Reading a nanobody interface with tubulin-specific chaperone A

The target is tubulin-specific chaperone A, a small helical protein that assists in the folding of beta-tubulin. The site lies along its helices, where charged side chains are interspersed with tyrosines and methionines.

Target sequence: MSSTAELIKQCKVKTASVKRLHKEFLYYEKERDREQARVDKMKADNADASDLKQAENVLQESAMMIPQTRQRLEAAVAELQSFVSENEEDVKDTEELTAAKEMLAEIEKLFK

The binder is a nanobody of 118 residues, with three binding loops called CDR1, CDR2 and CDR3.

Starting sequence: QVKLEESGGGLVQAGGSLRLSCAASGSVSRINYMGWFRQAPGKEREFVADIFLKLDDPYYADSVKGRFTIYRDNYKNTVYLQMNSLKPEDTAVYYCNAFVALTSRNYWGQGTQVTVSS

Computed backbone of the complex, before any changes:
């Protein structure tokens, strides 16, 4: 059986993992949008074919990161949800539990 | 195809400071995170700090937060760990780590010993 202090630490770590992956996911979405706009402008400007191909490769790499990062985020969310379900009573009335629940609520709105 | 070279370990008195360096070479453009883990004798390797390179977004283990600072050289593929207010419990082998998310691969340095005496 883990101590209350250990459970509070785990709650904080799992919440931080969700926060970081959420930032990564948003970063890659914004990067994909920026690279798409760059490719669109290069096409409109009749940019050199070699330069356009390089830009398209960068766009493709950014786009590939989105489903990969989503999968990592979903796994971290599931782990935090399971932790809260199993341990809520043992860590009730803590800032760490409140933050975990707020993070889970924020992510749920994002995916719905 | 990522190689990591650590430096900066050594022996210091409690309350002292050290700076670790980790230089990455090879396929460095694909690295998402760089950071450090540490392992004391008889203990499991534990996370210390890392940085998401795309956003310069650092994260620290609670045990080192406020005492350690991770940062990168803007021009080089080098990450630093500034360790201040060192305690005997910080004694460990410190390993540089790089993570490439596209391939889900972790790369590790050979480790550098940090010893903090009373």
């Amino acid at each position: 059986m883990s101590s209350t202090a250990e459970l509070i630490k785990q709650c904080k770590v799992k919440t931080a993992s969700v926060k970081r992956l959420h930032k990564e996911f948003l970063y890659y979405e914004k990067e994909r949008d920026r690279e798409q706009a760059r490719v669109d402008k290069m096409k409109a400007d009749n940019a050199d074919a070699s330069d356009l191909k390089q830009a398209e490769n960068v766009l493709q790499e950014s786009a590939m990161m989105i489903p990969q990062t989503r999968q990592r985020l979903e796994a971290a969310v599931a782990e935090l949800q399971s932790f809260v379900s199993e341990n809520e009573e043992d860590v009730k009335d803590t800032e760490e539990l409140t933050a975990a629940k707020e993070m889970l609520a924020e992510i749920e709105k994002l995916f719905k | 195809q990522v190689k990591l070279e650590e430096s900066g370990g050594g022996l210091v008195q409690a309350g002292g400071s050290l700076r670790l360096s980790c230089a990455a070479s090879g396929s460095v453009s694909r690295i998402n995170y760089m950071g450090w883990f540490r392992q004391a004798p008889g203990k499991e390797r534990e996370f210390v700090a890392d940085i998401f390179l795309k956003l310069d977004d650092p994260y620290y283990a609670d045990s080192v937060k406020g005492r350690f600072t991770i940062y990168r050289d803007n021009y080089k593929n080098t990450v630093y760990l500034q360790m201040n207010s060192l305690k005997p419990e910080d004694t460990a082998v410190y390993y540089c780590n790089a993570f490439v998310a596209l391939t889900s691969r972790n790369y590790w340095g050979q480790g550098t010993q940090v010893t903090v005496s009373s």

Residues are numbered sequentially along each chain, not by an antibody scheme. All structures and binding effects here come from computation, and none has been measured. Each variant is made from the running best, initially the starting design, and compared with it. Mutations are always in the binder.

1. Is the variant with Y33K in CDR1 and A101L in CDR3 predicted to hold onto the target as well as before? Yes, and even better. The binder's Tyr33 packs against the target's Arg20 and Glu24 and hydrogen-bonds to the latter. Lysine makes a salt bridge to Glu24, though it brings positive charge near the target's Arg20 and Arg72. At binder position 101, alanine offers a backbone hydrogen bond to the target's Gln68, whereas the larger leucine packs against Tyr28, Met65 and Gln68. Either mutation could account for the gain, and both are carried forward in the new running best.

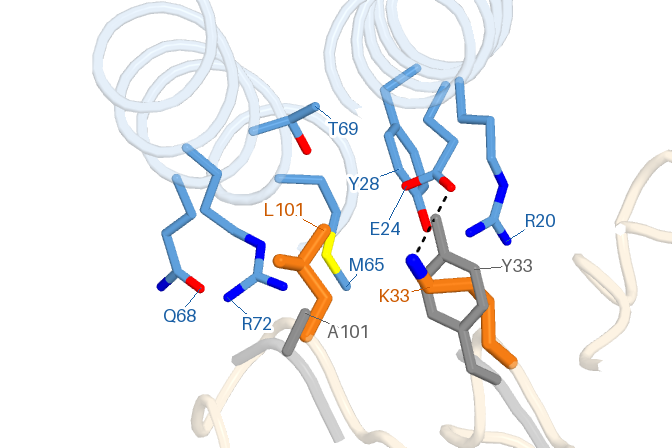
Y33K and A101L, with old side chains in gray, new ones in orange, and target residues including Arg20, Glu24, Tyr28, Met65 and Gln68 in blue. In every panel, a dashed line is a polar contact in that particular model; only those that persist from model to model count as bonds in the text.

2. Is F52N, in CDR2, tolerated without loss of predicted affinity? No, much of it is lost. The binder's Phe52 lies against the target's Glu24, Tyr27 and Tyr28, and with asparagine there, no reliable binding arrangement emerges. A small polar amide is probably a poor substitute for a broad ring beside these tyrosines.

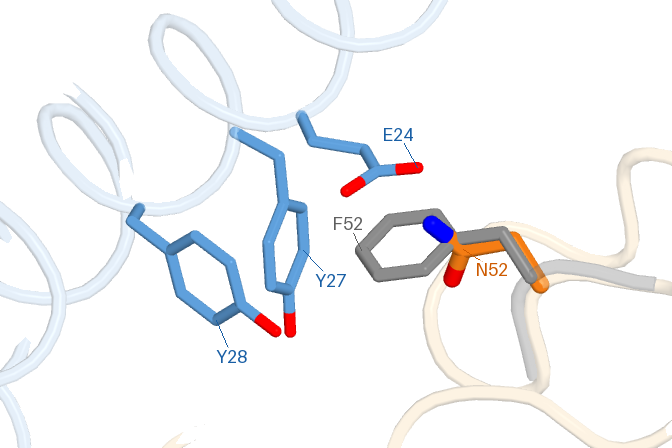
F52N laid onto the earlier design's pose, with the target's Glu24, Tyr27 and Tyr28.

3. Might F52R make this nanobody a weaker binder in the prediction? Yes, a far weaker one. Arginine could in principle pair with the target's Glu24 or stack on a tyrosine, yet the variant cannot be placed on the target with confidence. Size alone seems insufficient to replace the shape and nonpolar surface of the binder's Phe52.

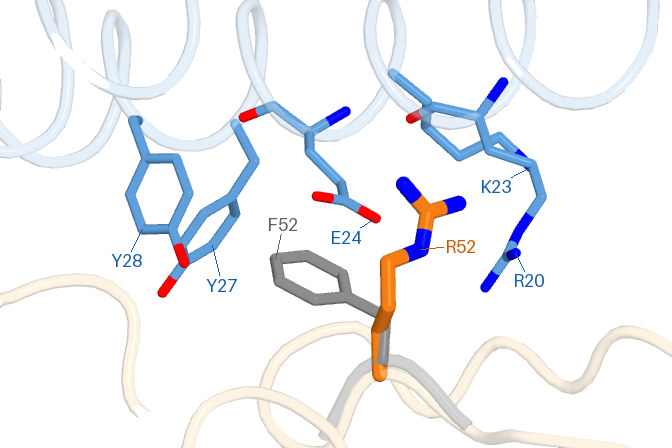
F52R laid onto the earlier design's pose, among the target's Arg20, Lys23, Glu24, Tyr27 and Tyr28.

4. After D50Y and Y59F, both in CDR2, is the binder expected to be worse than the running best? Yes, it is predicted to bind much worse. The binder's Asp50 forms a salt bridge with the target's Arg20, while its Tyr59 rests on Ala16 and Arg20. The variant gives up a negative charge and a hydroxyl around the same arginine, and its placement becomes uncertain. This variant alone cannot separate the two effects.

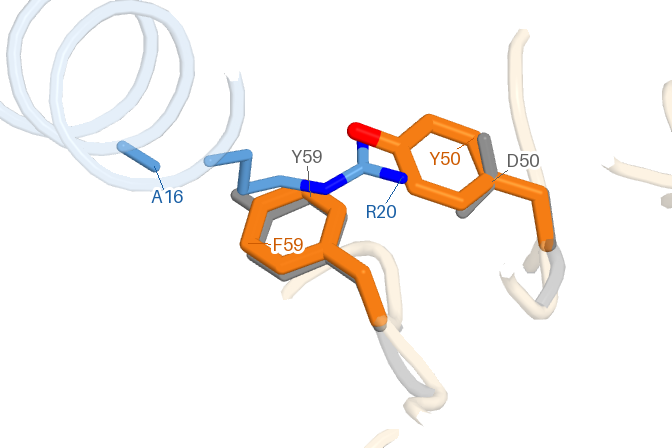
D50Y and Y59F laid onto the earlier design's pose, beside the target's Ala16 and Arg20.

5. With N32H in CDR1 and L55A in CDR2, does predicted binding go up, go down or stay flat? It stays about flat. Histidine keeps the hydrogen bond from the binder's Asn32 to the target's Tyr28, adds one to Glu24, and packs against both. Alanine only grazes the target's Tyr27, where the binder's Leu55 covers Lys23 and Tyr27. Elsewhere, the binder's Lys54 gains a salt bridge to the target's Glu31, and its Leu102 loses a backbone hydrogen bond to Gln68. Gains and losses may cancel, and neither mutation is kept.

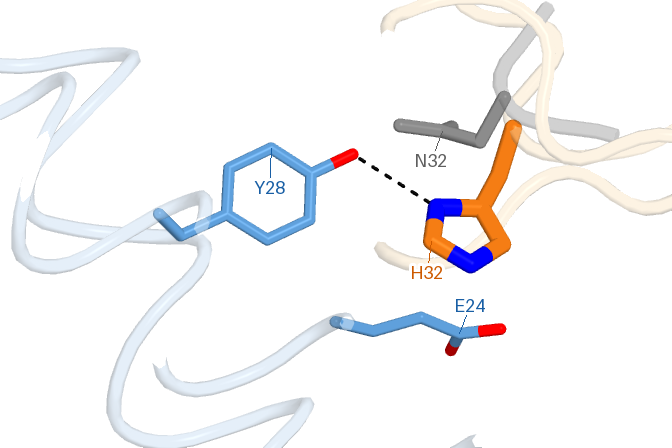
N32H beside the target's Glu24 and Tyr28.

6. In the model, does the Y59D variant still grip the target as well as before? No, it holds on far less well. An acid near the target's Arg20 sounds attractive, but no dependable pose results. Aspartate removes the ring that the binder's Tyr59 lays over the target's Ala16 and Arg20, and its charge apparently cannot compensate.

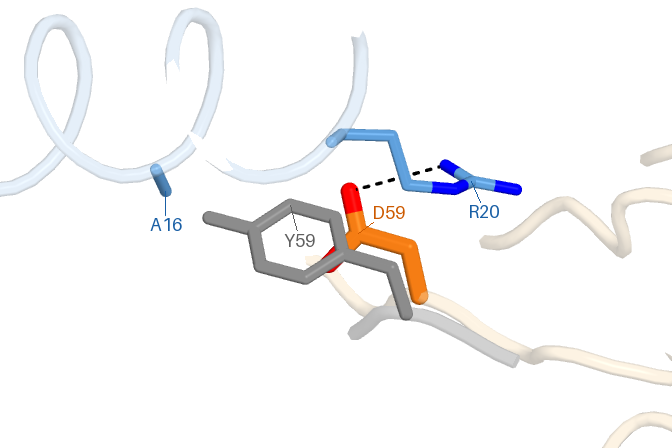
Y59D with the target's Ala16 and Arg20.

7. Can the binder take Y59Q with its predicted affinity intact? No, affinity is lost. Glutamine still leans on the target's Arg20 but no longer covers Ala16, which may be part of the cost. The binder's Asp57 picks up a salt bridge and a backbone hydrogen bond to that arginine, but the variant falls short even so.

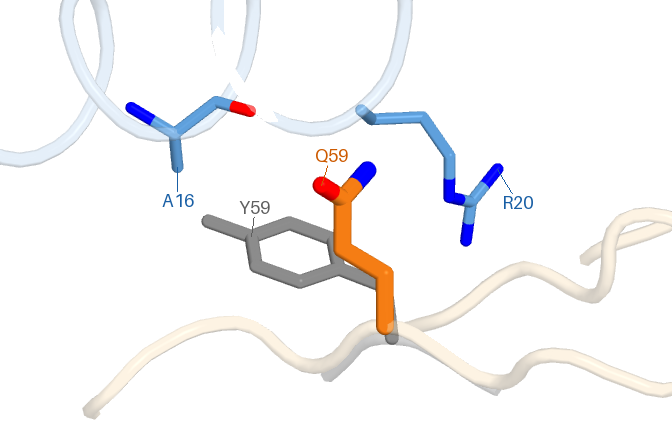
Y59Q near the target's Ala16 and Arg20.

8. Would N32F be expected to weaken binding? Yes, greatly. The binder's Asn32 hydrogen-bonds to the target's Tyr28, which a phenylalanine side chain cannot do, and the modelled complex becomes unreliable. Histidine keeps that bond and is accepted alongside L55A, so the position probably needs a polar group, has limited room, or both.

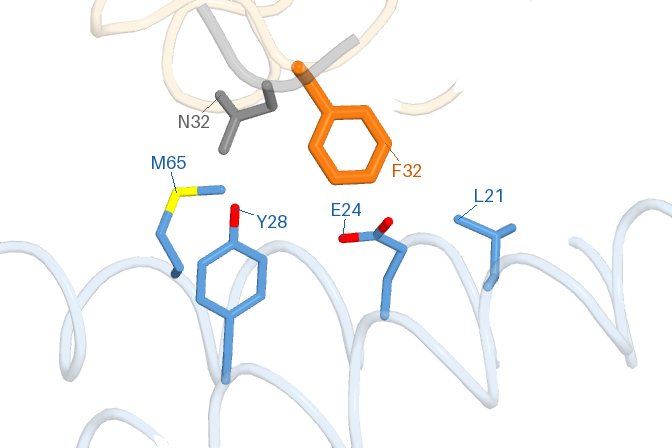
N32F among the target's Leu21, Glu24, Tyr28 and Met65.

9. Is the predicted binding worse after R30K, in CDR1, than in the running best? Yes, much worse. The binder's Arg30 makes a salt bridge with the target's Glu61. Lysine preserves the positive charge, yet the variant finds no convincing position on the target. Arginine's longer reach and broad hydrogen-bonding tip may matter, but the contacts do not explain so large a drop.

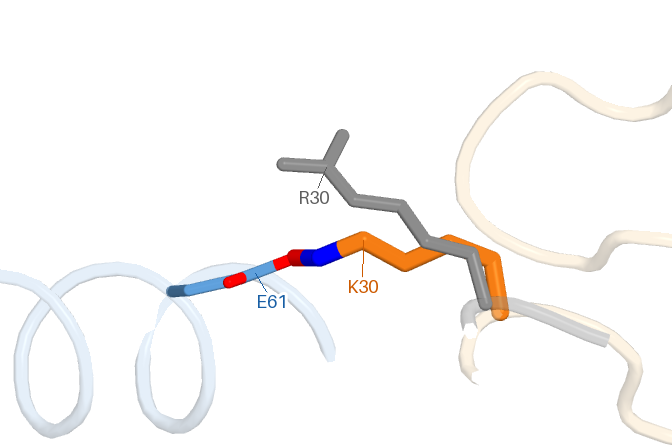
R30K with the target's Glu61.

10. Up, down or flat: where does Y59W take the computed affinity? Down. Tryptophan packs against the target's Ala16 and Arg20 just as the binder's Tyr59 does, so the contacts give no clear reason. The larger ring may fit less neatly, or the tyrosine hydroxyl may be missed.

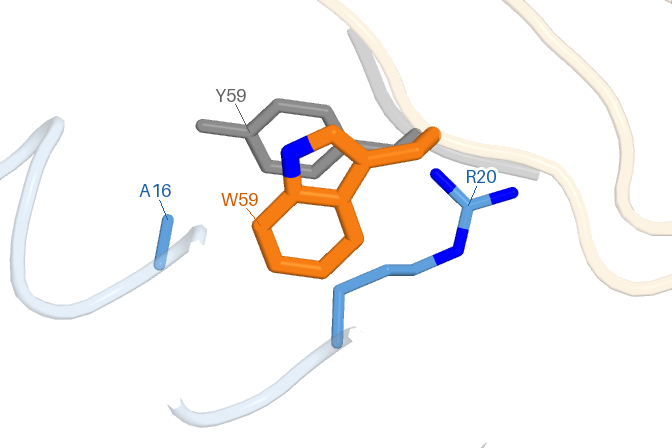
Y59W against the target's Ala16 and Arg20.

11. With Y59F alone, is the binder predicted to hold on as firmly as before? No, it holds on less well. Phenylalanine keeps the packing on the target's Ala16 and Arg20, and the binder's Asp57 gains a salt bridge and a backbone hydrogen bond to Arg20. The missing hydroxyl therefore seems to matter, though no contact shows how. The loss is milder than with D50Y and Y59F together, suggesting that replacing the binder's Asp50 adds a cost of its own.

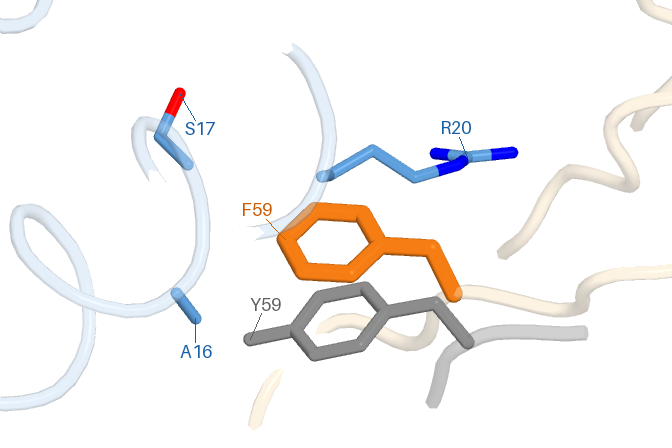
Y59F beside the target's Ala16, Ser17 and Arg20.

12. Is K54P, in CDR2, tolerated with no drop in modelled affinity? Yes, and affinity even improves. Proline packs against the target's Tyr27, as the binder's Lys54 does. Meanwhile, the binder's Arg30 moves its salt bridge from the target's Glu61 to Glu31. Proline restricts the backbone and may steady the loop, and removing lysine's charge may leave Glu31 freer to pair with the arginine. This variant becomes the running best.

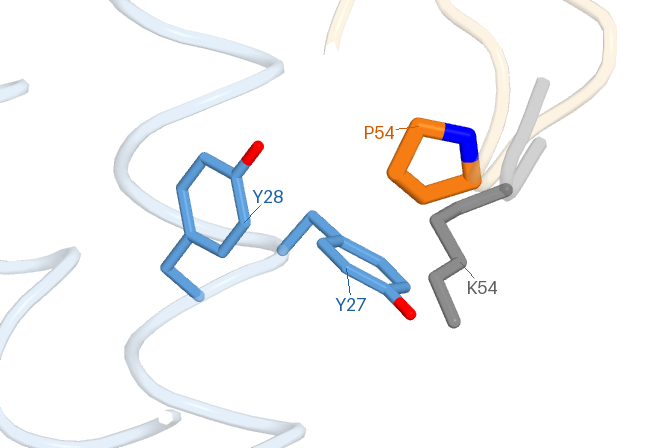
K54P next to the target's Tyr27 and Tyr28.

13. Could F52L leave the nanobody with weaker predicted binding? Yes, it is weaker. Leucine packs on the target's Arg20 instead of Glu24, Tyr27 and Tyr28, where the binder's Phe52 sits. Some neighbors find new contacts, but the binder's Lys33 loses its salt bridge to the target's Glu24, and its Leu101 parts from Tyr28. Unlike asparagine and arginine, leucine retains a recognizable pose, which suggests that nonpolar character helps but the aromatic ring fits best.

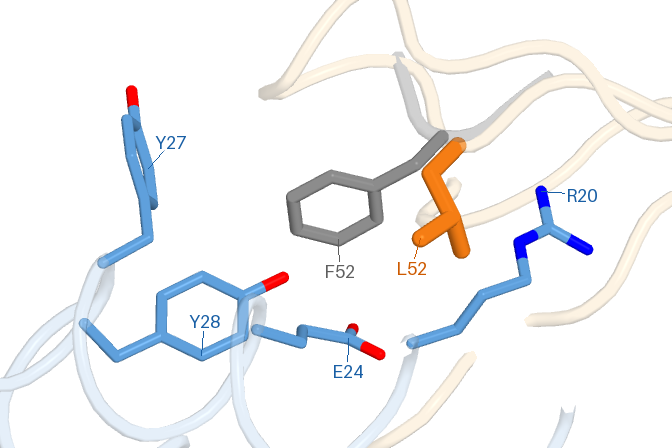
F52L among the target's Arg20, Glu24, Tyr27 and Tyr28.

14. Does the model make the D50W variant a poorer binder than the running best? Yes, far poorer. The salt bridge from the binder's Asp50 to the target's Arg20 disappears, and tryptophan makes no lasting contact in return. The binder's Arg30 also switches back to the target's Glu61, and its framework Lys65 comes near the like-charged Lys12. Together with the variant containing D50Y, this suggests that the target's Arg20 is better served by a small acid than by a bulky ring.

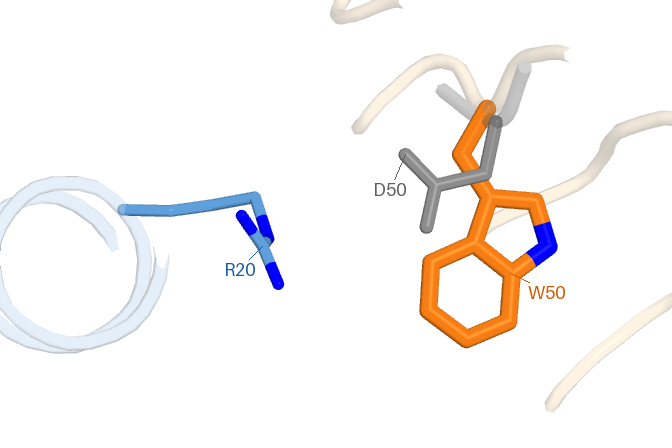
D50W with the target's Arg20.

15. Does L55S send predicted binding up or down, or leave it flat? Down, and by a lot. The binder's Leu55 packs on the target's Lys23 and Tyr27, whereas serine only brushes Lys23. The whole nanobody shifts, making some new contacts but losing those of its Asn32 with the target's Tyr28, its Tyr59 with Ala16, and its Asp62 with Lys12. Alanine is tolerated here in company with N32H, so smallness may not be the whole problem. Serine's polarity may hurt, or the histidine may compensate in that earlier variant.

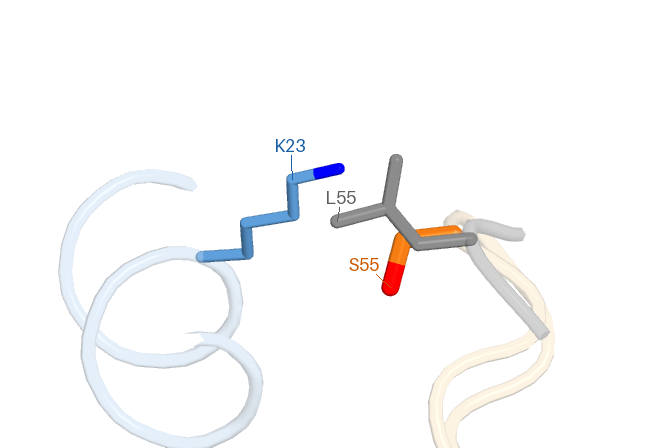
L55S near the target's Lys23, with the old binder laid onto the new pose.

16. Is the R30V variant expected to keep as good a hold on the target? No, its predicted hold is weaker. In the running best, the binder's Arg30 pairs with the target's Glu31 and packs on Met65. Valine is short and uncharged and makes no consistent contact. Since R30K also loses ground, though in an earlier design, the preference seems to be for arginine itself rather than for any positive charge.

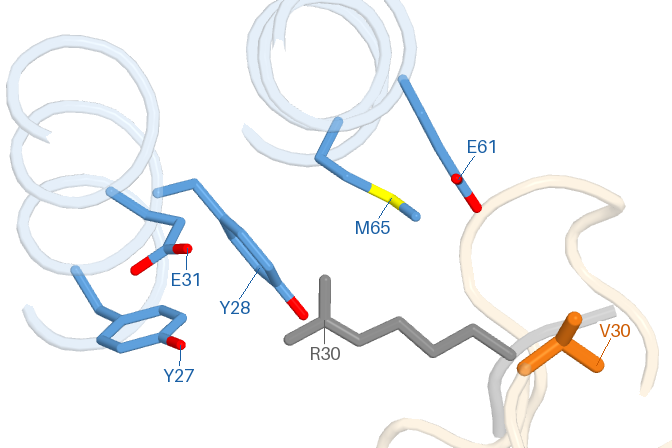
R30V with the target's Tyr27, Tyr28, Glu31, Glu61 and Met65.

17. Are P54K in CDR2 and F99Y in CDR3 tolerated together without loss of predicted affinity? No, the loss is large. Binder position 54 still packs on the target's Tyr27, and position 99 on Arg72, but the binder's Arg30 returns from the target's Glu31 to Glu61. Undoing the helpful proline probably explains part of the drop. The added hydroxyl may contribute too, although the contacts show no reason why. Neither mutation is kept.

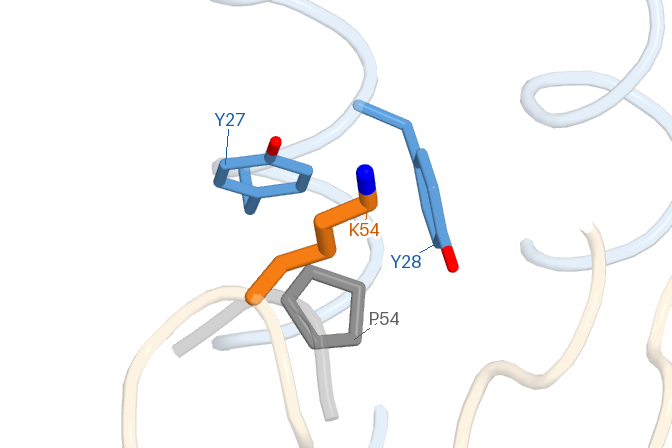
P54K beside the target's Tyr27 and Tyr28.

The best design overall carries Y33K, K54P and A101L. It is predicted to bind far better than the starting design, and its interface is modelled with confidence.

Final sequence: QVKLEESGGGLVQAGGSLRLSCAASGSVSRINKMGWFRQAPGKEREFVADIFLPLDDPYYADSVKGRFTIYRDNYKNTVYLQMNSLKPEDTAVYYCNAFVLLTSRNYWGQGTQVTVSS

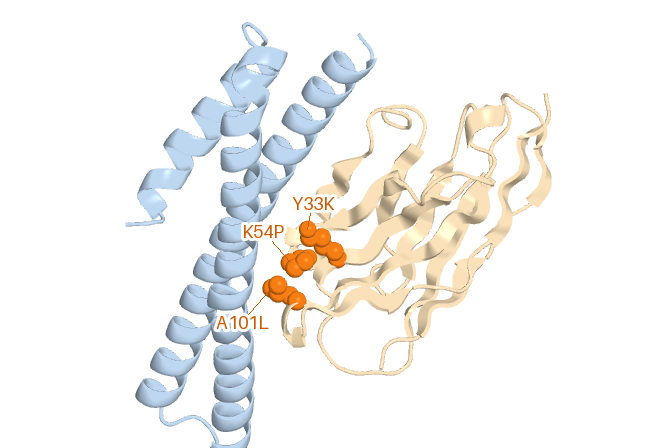
The whole final complex, with the target in pale blue, the binder in pale orange, and side chains that differ from the start as orange spheres.

The predictions favor a binder that covers the target's Tyr27 and Tyr28 with well-fitted nonpolar side chains: phenylalanine at binder position 52, proline at 54 and leucine at 55. Beside them, binder position 32 suits a polar side chain that can hydrogen-bond to the target's Tyr28. In CDR3, the best design's Leu101 and Leu102 cover the patch around the target's Met65, and its Phe99 rests against Arg72.

Around this packing, the predictions favor specific charge partners. The target's Arg20 is best met by aspartate at binder position 50 and tyrosine at 59, which outperforms every substitute tried. Binder position 30 prefers arginine, which reaches the target's Glu31 in the best design. The binder's Lys33 pairs with the target's Glu24, although its benefit is never separated from that of Leu101. The binder's Asp57 and Asp62, left untested, pair with the target's Lys23 and Lys12.

The predictions disfavor bulky rings at binder position 50, phenylalanine at 32, serine at 55, and polar or charged replacements at 52. They also warn against assuming that a similar residue will do, since R30K and Y59F both weaken computed binding.